Target, a VbhA antitoxin domain-containing protein from Zetaproteobacteria: MSFSDSPYDSPQAWYAAAIARETMLAVEEIRRRQLLADAHNAANNIRDPEVLSDQRLYIHGYMELEEYQSYLFSKYSKG

Starting antibody Fv: VH: EVQLQQSGPELVKPGASVKMSCKASGYTFTDYWMHWVKQKPGQGLEWIGFIQPKDGSTKYNEKFKGKATLTSDKSSSTAYMELSSLTSKDSAVYYCARPMLFSLALGYWGQGTTLTVSS VL: DVLMTQTPLSLPVSLGDQASISCRSSQSLLHDNGNEALEWYLQKPGQSPKLLIYKVSNRASGVPDRFSGSGSGTDFTLKISRVEAEDLGVYYCFQKSYSPSTFGGGTKLEIK

This is the structural model for those sequences.
């Protein structure tokens, strides 16, 4: 995946496309990712529903880490 | 456990080039972008750019285009920055830095590589 | 480029004091989706920068709750409720809303 170039018109369209994917991630890996997210959220007092919703993209295997980072870049960069 | 180990200090002459390294451990190298930051002595920080190790794509601060070249080697989990046509203005400490898992904020930093350009 | 202006440049304090550091951007950092990519870093003498705060107000892992970030648009503040010796060093704000990403000039927190 190319950096800075979103394959979608908006972060919202990207999110919608991602959650529509079938995922093949093993239950044990989902659990591991959830534990990482829980530890991160506790350490940083993360309670914002939008942030938590984005984390599920990686946790449930809708995105791999490199796509997830590109998604975040698209979402937080104005240009 | 995440560690970014940067190469040692460099003393070089004006007009030369230097290539410094940032070796990553404790995580899957291709999963994260690698940023580079310049700090001149007694001065602030400047963002240089980043590389995406999976496909080698880069984004540069325009100020550093033509000066800095970012590359990486997946097999050694190492990011590189080459600085060309060196002048005394390039004398600085250079850092590599990696984003956190759930944020693009730079949570992990190398120890820095000191570059001194002197005749 | 977005200019990030920090004040003060030097902030002498006594241990136990509250400290407040200002960061102002030349353009609003507010994204259309309501997010702001504004971060704070601390660099202690002889060390690499360390992330303190991301997304305006979120403390990074291991950062004590005496650090708080606030603000929006062009005006942002880092507060330290009770300064400890380990807090001394140079604080930088950093914006990632616009390319190139840019740091503020730094605020040195030091004992008076």
């Amino acid at each position: 995946m190319s950096f800075s170039d979103s394959p979608y018109d908006s972060p919202q369209a990207w999110y919608a496309a991602a959650i529509a994917r079938e995922t093949m991630l093993a239950v044990e890996e989902i659990r591991r990712r959830q534990l990482l997210a829980d530890a991160h959220n506790a350490a940083n007092n993360i309670r914002d529903p939008e942030v938590l919703s984005d984390q599920r993209l990686y946790i449930h295997g809708y995105m791999e880490l490199e796509e997830y980072q590109s998604y975040l870049f698209s979402k937080y960069s104005k240009g | 456990e995440v560690q970014l180990q940067q190469s040692g200090p460099e003393l070089v002459k004006p007009g030369a080039s230097v290539k410094m390294s940032c070796k990553a451990s404790g995580y899957t190298f291709t999963d994260y972008w690698m940023h580079w930051v310049k700090q001149k002595p007694g001065q602030g920080l400047e963002w240089i750019g980043f590389i995406q190790p999976k496909d080698g794509s880069t984004k540069y601060n325009e100020k550093f285009k033509g000066k800095a070249t970012l590359t990486s080697d997946k097999s050694s989990s190492t990011a590189y920055m080459e600085l060309s046509s060196l002048t005394s203005k390039d004398s600085a400490v250079y850092y590599c830095a990696r984003p956190m898992l759930f944020s693009l904020a730079l949570g992990y930093w190398g120890q820095g590589t000191t570059l001194t350009v002197s005749s | 480029d977005v200019l990030m202006t920090q004040t003060p440049l030097s902030l002498p304090v006594s241990l136990g004091d509250q400290a407040s550091i200002s960061c102002r951007s030349s353009q609003s950092l507010l994204h259309d989706n309501g997010n702001e990519a504004l971060e704070w870093y601390l660099q202690k003498p002889g060390q690499s920068p360390k992330l303190l705060i991301y997304k305006v107000s979120n403390r990074a892992s291991g950062v004590p709750d005496r650090f708080s970030g606030s603000g929006s648009g062009t005006d942002f503040t880092l507060k330290i409720s009770r300064v400890e010796a380990e807090d001394l060093g140079v604080y930088y704000c950093f914006q990632k809303s616009y390319s190139p990403s840019t740091f503020g000039g730094g605020t040195k927190l030091e004992i008076k």

The site is mostly helical, taking in L36 to N44, E50 to Y58 and L65 to Y76, with loop residues around F3 and K78. Binder residues carry a VH or VL label, target residues carry none, and numbering is sequential along each chain. Every structure and binding effect here is computed, not measured. Each candidate is built from and compared with the incumbent, the best design so far.

Q: If you try VL Y98S, what outcome do you anticipate?

A: Essentially no change in predicted binding, so the incumbent stays. The CDR-L3 tyrosine lies against K78 and hydrogen-bonds to it, while serine makes no lasting contact. That interaction appears dispensable, perhaps because other VL residues also hold K78.

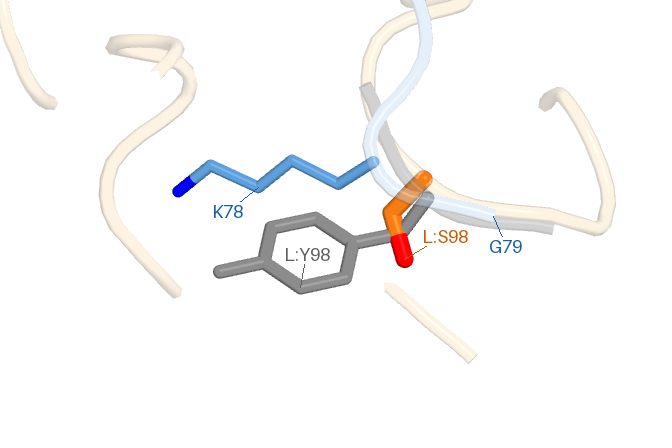
VL Y98S near K78 and G79, with the old side chain gray, the new one orange and target residues blue. The close-ups each come from a single predicted structure, whose polar contacts are dashed; the text goes by what most predictions agree on, which may be fewer bonds.

Q: Would you keep VH L104F or drop it?

A: Drop it; predicted binding suffers. This CDR-H3 leucine rests on L72 and F73, and with phenylalanine the complex cannot be modelled reliably. The ring may be too bulky for that hydrophobic patch.

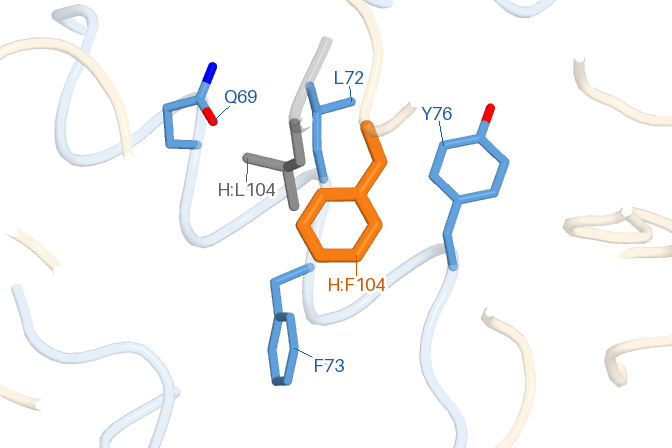
VH L104F with Q69, L72, F73 and Y76.

Q: Claim: VH D31L + VH F102N + VL S61N binds better than the incumbent. Agree or disagree?

A: Disagree; it is predicted to bind far worse. In the incumbent, VH D31 touches L65, the VL S61 backbone bonds to N44, and VH F102 nestles among A37, H40, Q55, Y58 and Y68. The candidate has no dependable placement. Losing the ring is a plausible cause, but the replacements cannot be separated.

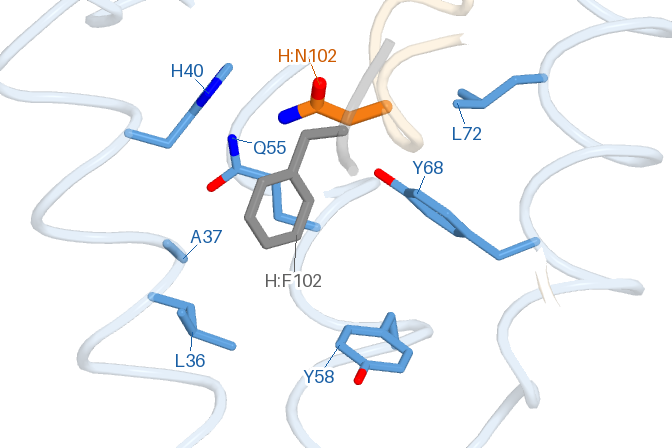
VH F102N, overlaid on the earlier pose, among A37, H40, Q55, Y58 and Y68.

Q: Following VH Y32W, how does the binder compare with the incumbent?

A: Its modelled binding is comparable, and the incumbent stands. Either CDR-H1 ring covers L65 and Q69, so the larger one seems to add little. Elsewhere, VH S57 and VH K59 lose touch with F3.

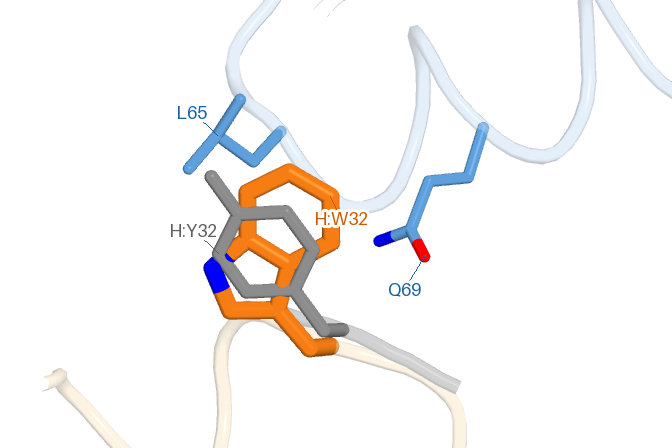
VH Y32W beside L65 and Q69.

Q: Does VL H31Y do anything to binding at all?

A: Yes, it is predicted to weaken it. The CDR-L1 histidine hydrogen-bonds to the backbone of K75 and S77 and leans on K75, Y76 and K78. Tyrosine leaves the binding geometry uncertain, probably because its longer side chain cannot reproduce those bonds.

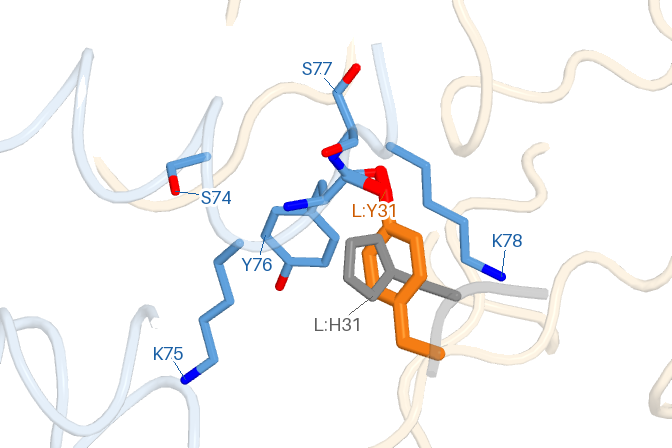
VL H31Y beside the stretch from S74 to K78.

Q: What would you expect from VH F102N + VH L104P + VL Y98W?

A: Expect much weaker binding, with no reliable model of the complex. The candidate gives up the VH F102 ring and the leucine on L72 and F73, and alters a partner of K78. Proline may also distort CDR-H3, though no single replacement can be blamed.

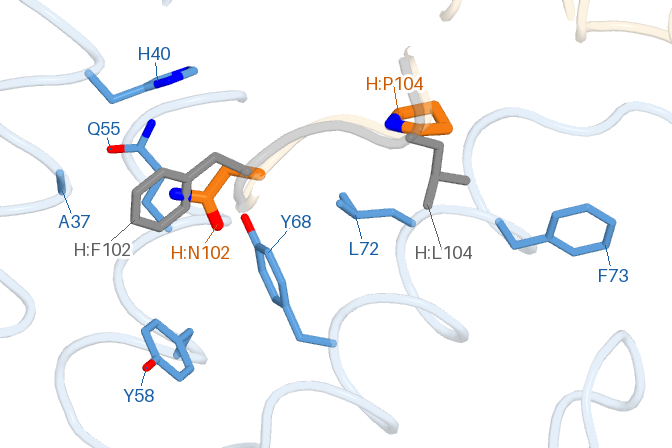
VH F102N + VH L104P, overlaid on the earlier pose, near H40, Y68, L72 and F73.

Q: What do you anticipate from VH S103I?

A: A predicted improvement, making this the new incumbent. The CDR-H3 serine only grazes L72; isoleucine lightly brushes both V51 and L72, while VH M100 loses H40. A nonpolar side chain may suit these neighbours better, but such faint contacts explain little.

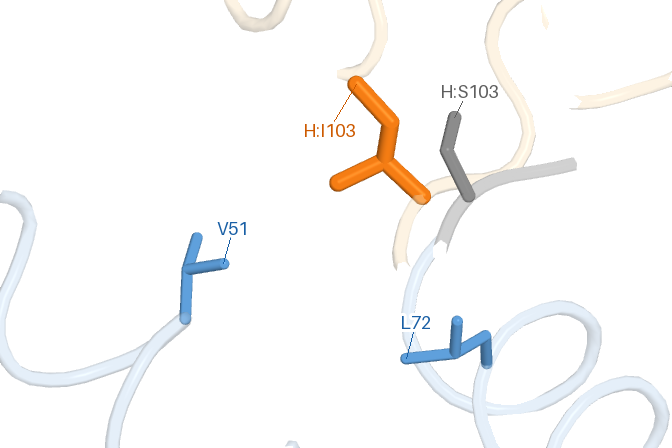
VH S103I near V51 and L72.

Q: Is VH Q52Y one to keep or to drop?

A: Drop it; computed binding declines. The CDR-H2 glutamine hydrogen-bonds to E66. Tyrosine touches F3 and E66 but lacks that bond, which suggests that a polar partner for the carboxylate matters more here than added surface.

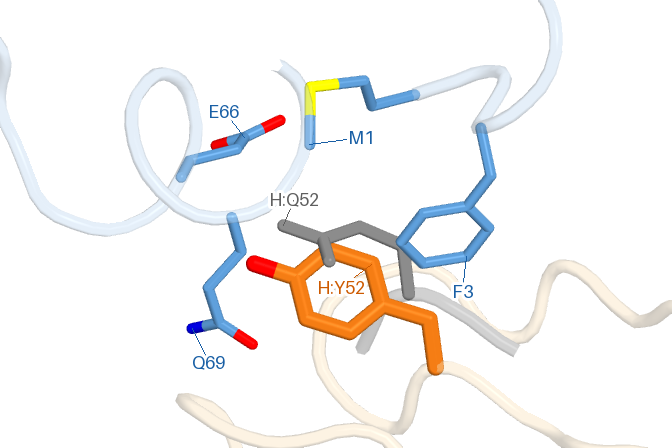
VH Q52Y with M1, F3, E66 and Q69.

Q: Claim: VH W33F is a better binder than the incumbent. Agree or disagree?

A: Agree; it is predicted to bind better and takes over as incumbent. Phenylalanine keeps the CDR-H1 tryptophan's contacts with Q69 and F73 and reaches F3, though S70 and backbone bonds to Q69 are lost. VH T58 gains backbone bonds to M1 and F3, and VH D55 no longer crowds the like-charged E66. The smaller ring may let the target's N-terminus settle against the binder.

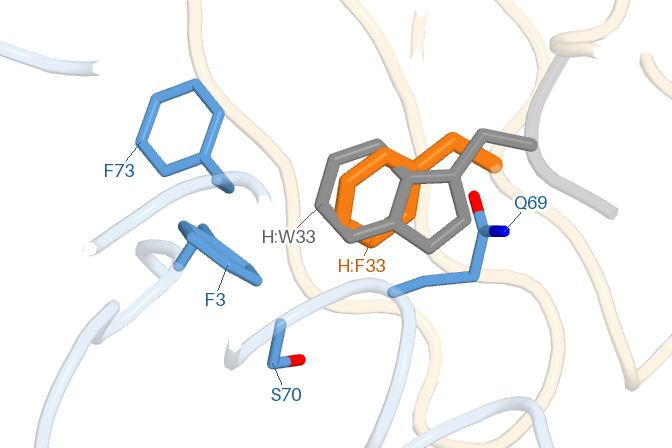
VH W33F among F3, Q69, S70 and F73.

Q: How does VH L104V compare with the incumbent?

A: It binds worse in the prediction. Valine still reaches L72 and F73, but VL L30, VL H31 and VL S97 lose hydrogen bonds to S77 or K78. The shorter side chain may shift how the Fv sits. With phenylalanine also faring worse, leucine looks the best-fitting size.

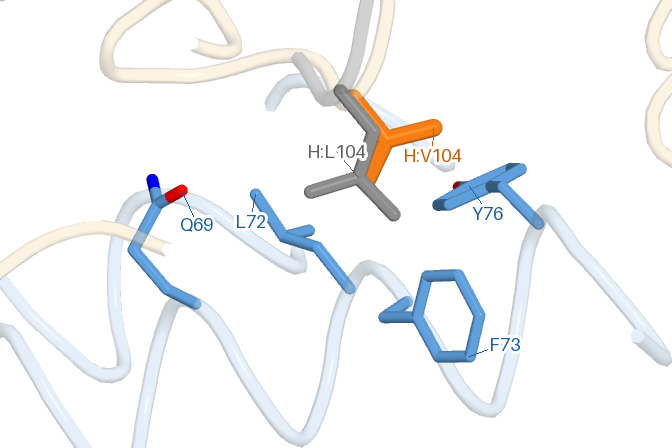
VH L104V with Q69, L72, F73 and Y76.

Q: Does VH F102P affect binding?

A: Yes, it greatly weakens modelled binding. Proline keeps Q55 and Y68 and picks up I46 and V51, but abandons A37, H40 and Y58, while VH L101 loses L36. Its small, backbone-bound ring probably cannot fill the phenylalanine's pocket.

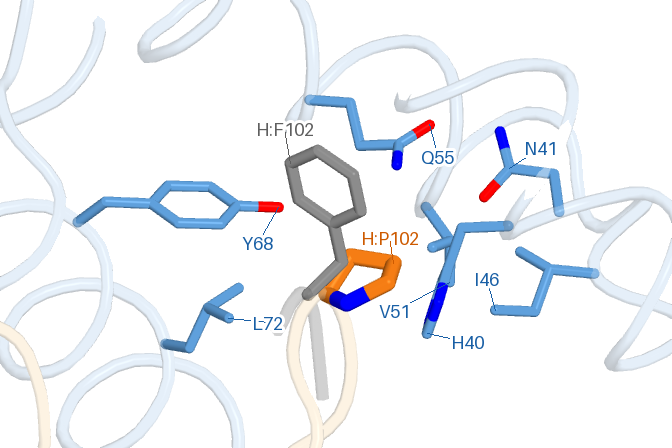
VH F102P near H40, I46, V51, Q55 and Y68.

Q: What would you expect from VH L101E + VH F102G + VL Y98Q?

A: Expect far weaker binding; the model finds no convincing arrangement. Glutamate puts a charge where leucine meets L36, H40 and L65, glycine removes the neighbouring ring, and glutamine replaces the tyrosine on K78. Lost hydrophobic contact in CDR-H3 is the likely cost, though each replacement's share is unknown.

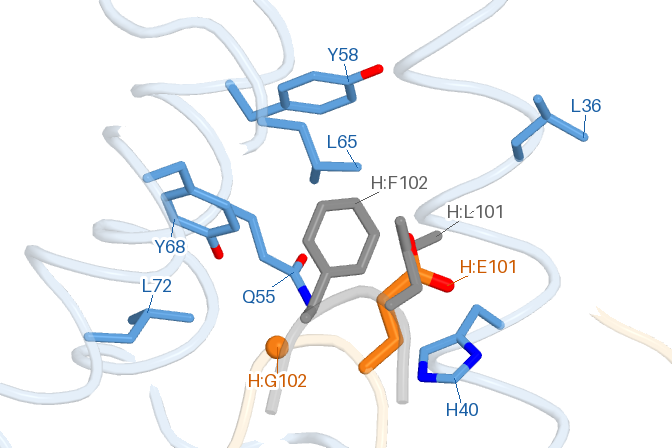
VH L101E + VH F102G near L36, H40, Y58, L65 and Y68.

Q: If you try VH F102S, what do you anticipate?

A: A steep predicted decline. Serine stands in for the ring that spans A37, H40, Q55, Y58 and Y68, and the binder's placement becomes uncertain. As a lone replacement, it supports the view that this side chain anchors the interface.

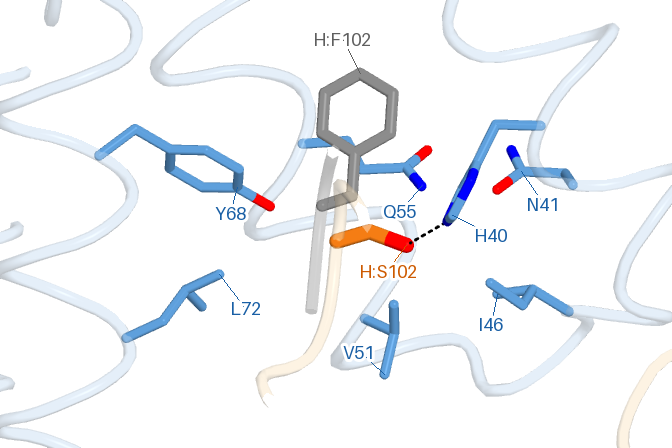
VH F102S near H40, Q55, Y68 and L72.

Q: Would you keep VH D31S + VH D55Y + VH F102N?

A: Drop it; predicted binding falls. Serine keeps L65 without aspartate's repulsion from E66, and tyrosine engages M1, S2 and E66, although VH T58 loses its backbone bonds. Asparagine touches H40 and Q55 and hydrogen-bonds to Y68, but misses A37 and Y58. The drop is milder than in the other candidates carrying VH F102N, so the accompanying replacements may partly compensate.

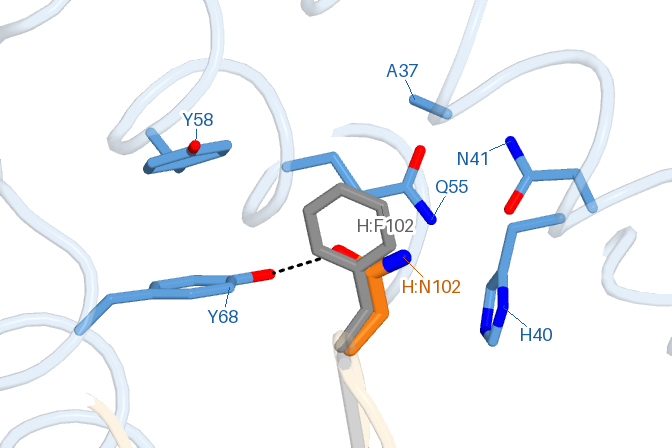
VH F102N with A37, H40, Q55, Y58 and Y68.

Q: Claim: VH Q52R + VH D55K + VL K96Y outdoes the incumbent. Agree or disagree?

A: Agree; computed binding improves, and it becomes the incumbent. All three original residues only skim the target in the preceding model. Arginine now forms salt bridges with D5 and E66, lysine sits loosely by E66, and the CDR-L3 tyrosine meets F3 and F73, while VH F33 and VH S57 release F3. Charge pairing and aromatic contact may both help, but neither is tested alone.

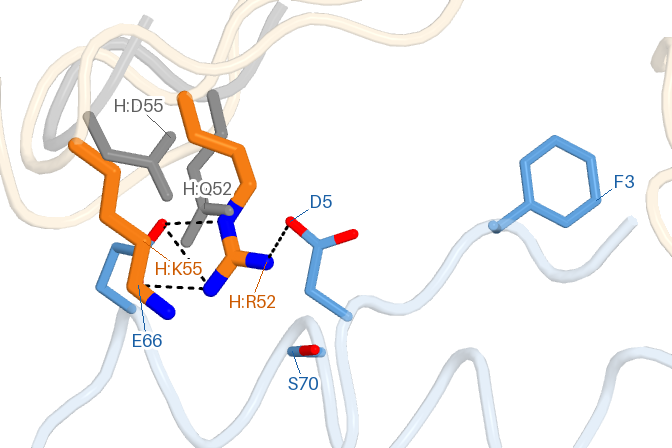
VH Q52R + VH D55K with F3, D5, E66 and S70.

Q: Following VL N33Q, how does the binder compare with the incumbent?

A: It is predicted to bind comparably, so the incumbent remains. The CDR-L1 asparagine hydrogen-bonds to the K75 backbone, whereas the longer glutamine merely brushes Q12, E50 and K75. That bond seems to contribute little.

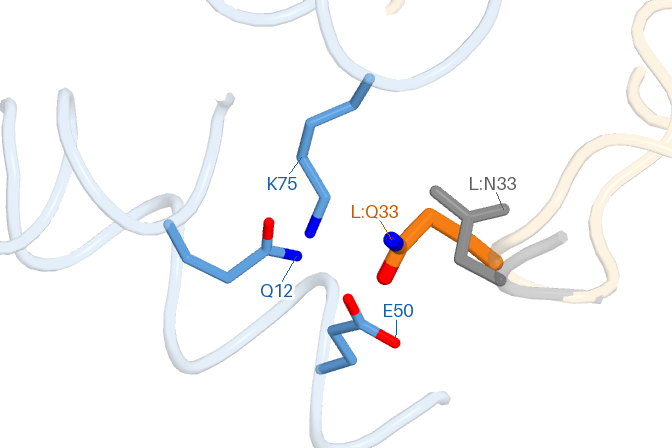
VL N33Q near Q12, E50 and K75.

The best design overall carries VH W33F + VH Q52R + VH D55K + VH S103I + VL K96Y. Its interface is modelled with confidence, and it is predicted to bind far better than the starting Fv.

Final sequence: VH: EVQLQQSGPELVKPGASVKMSCKASGYTFTDYFMHWVKQKPGQGLEWIGFIRPKKGSTKYNEKFKGKATLTSDKSSSTAYMELSSLTSKDSAVYYCARPMLFILALGYWGQGTTLTVSS VL: DVLMTQTPLSLPVSLGDQASISCRSSQSLLHDNGNEALEWYLQKPGQSPKLLIYKVSNRASGVPDRFSGSGSGTDFTLKISRVEAEDLGVYYCFQYSYSPSTFGGGTKLEIK

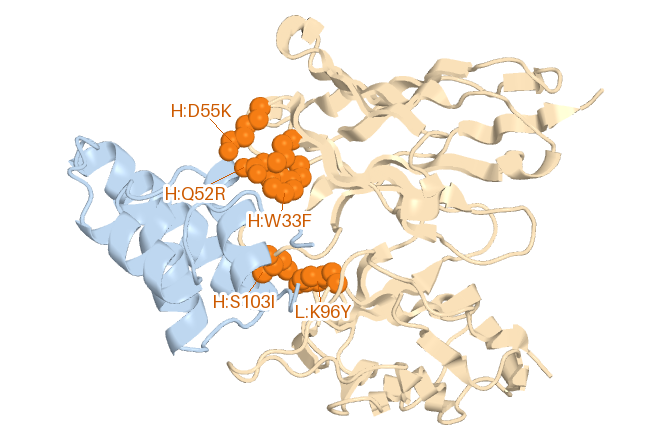
The final complex, with the target pale blue, the binder pale orange and side chains that differ from the start as orange spheres.

The predictions favor a hydrophobic CDR-H3: phenylalanine at VH 102 among A37, H40, Q55, Y58 and Y68, leucine at VH 104 against L72 and F73, and isoleucine over serine at VH 103. Leucine at VH 101 covers L36 and L65, though it is never replaced alone. Phenylalanine is preferred to tryptophan at VH 33, and histidine at VL 31 suits the backbone of K75 and S77. As a group, positive charges at VH 52 and VH 55, on the side facing D5 and E66, and tyrosine at VL 96 against F3 and F73 are also favored.

VH 32, VL 33 and VL 98 tolerate the single replacements tried. The predictions advise against small or polar residues or proline at VH 102, resizing VH 104, and tyrosine at VH 52 or VL 31.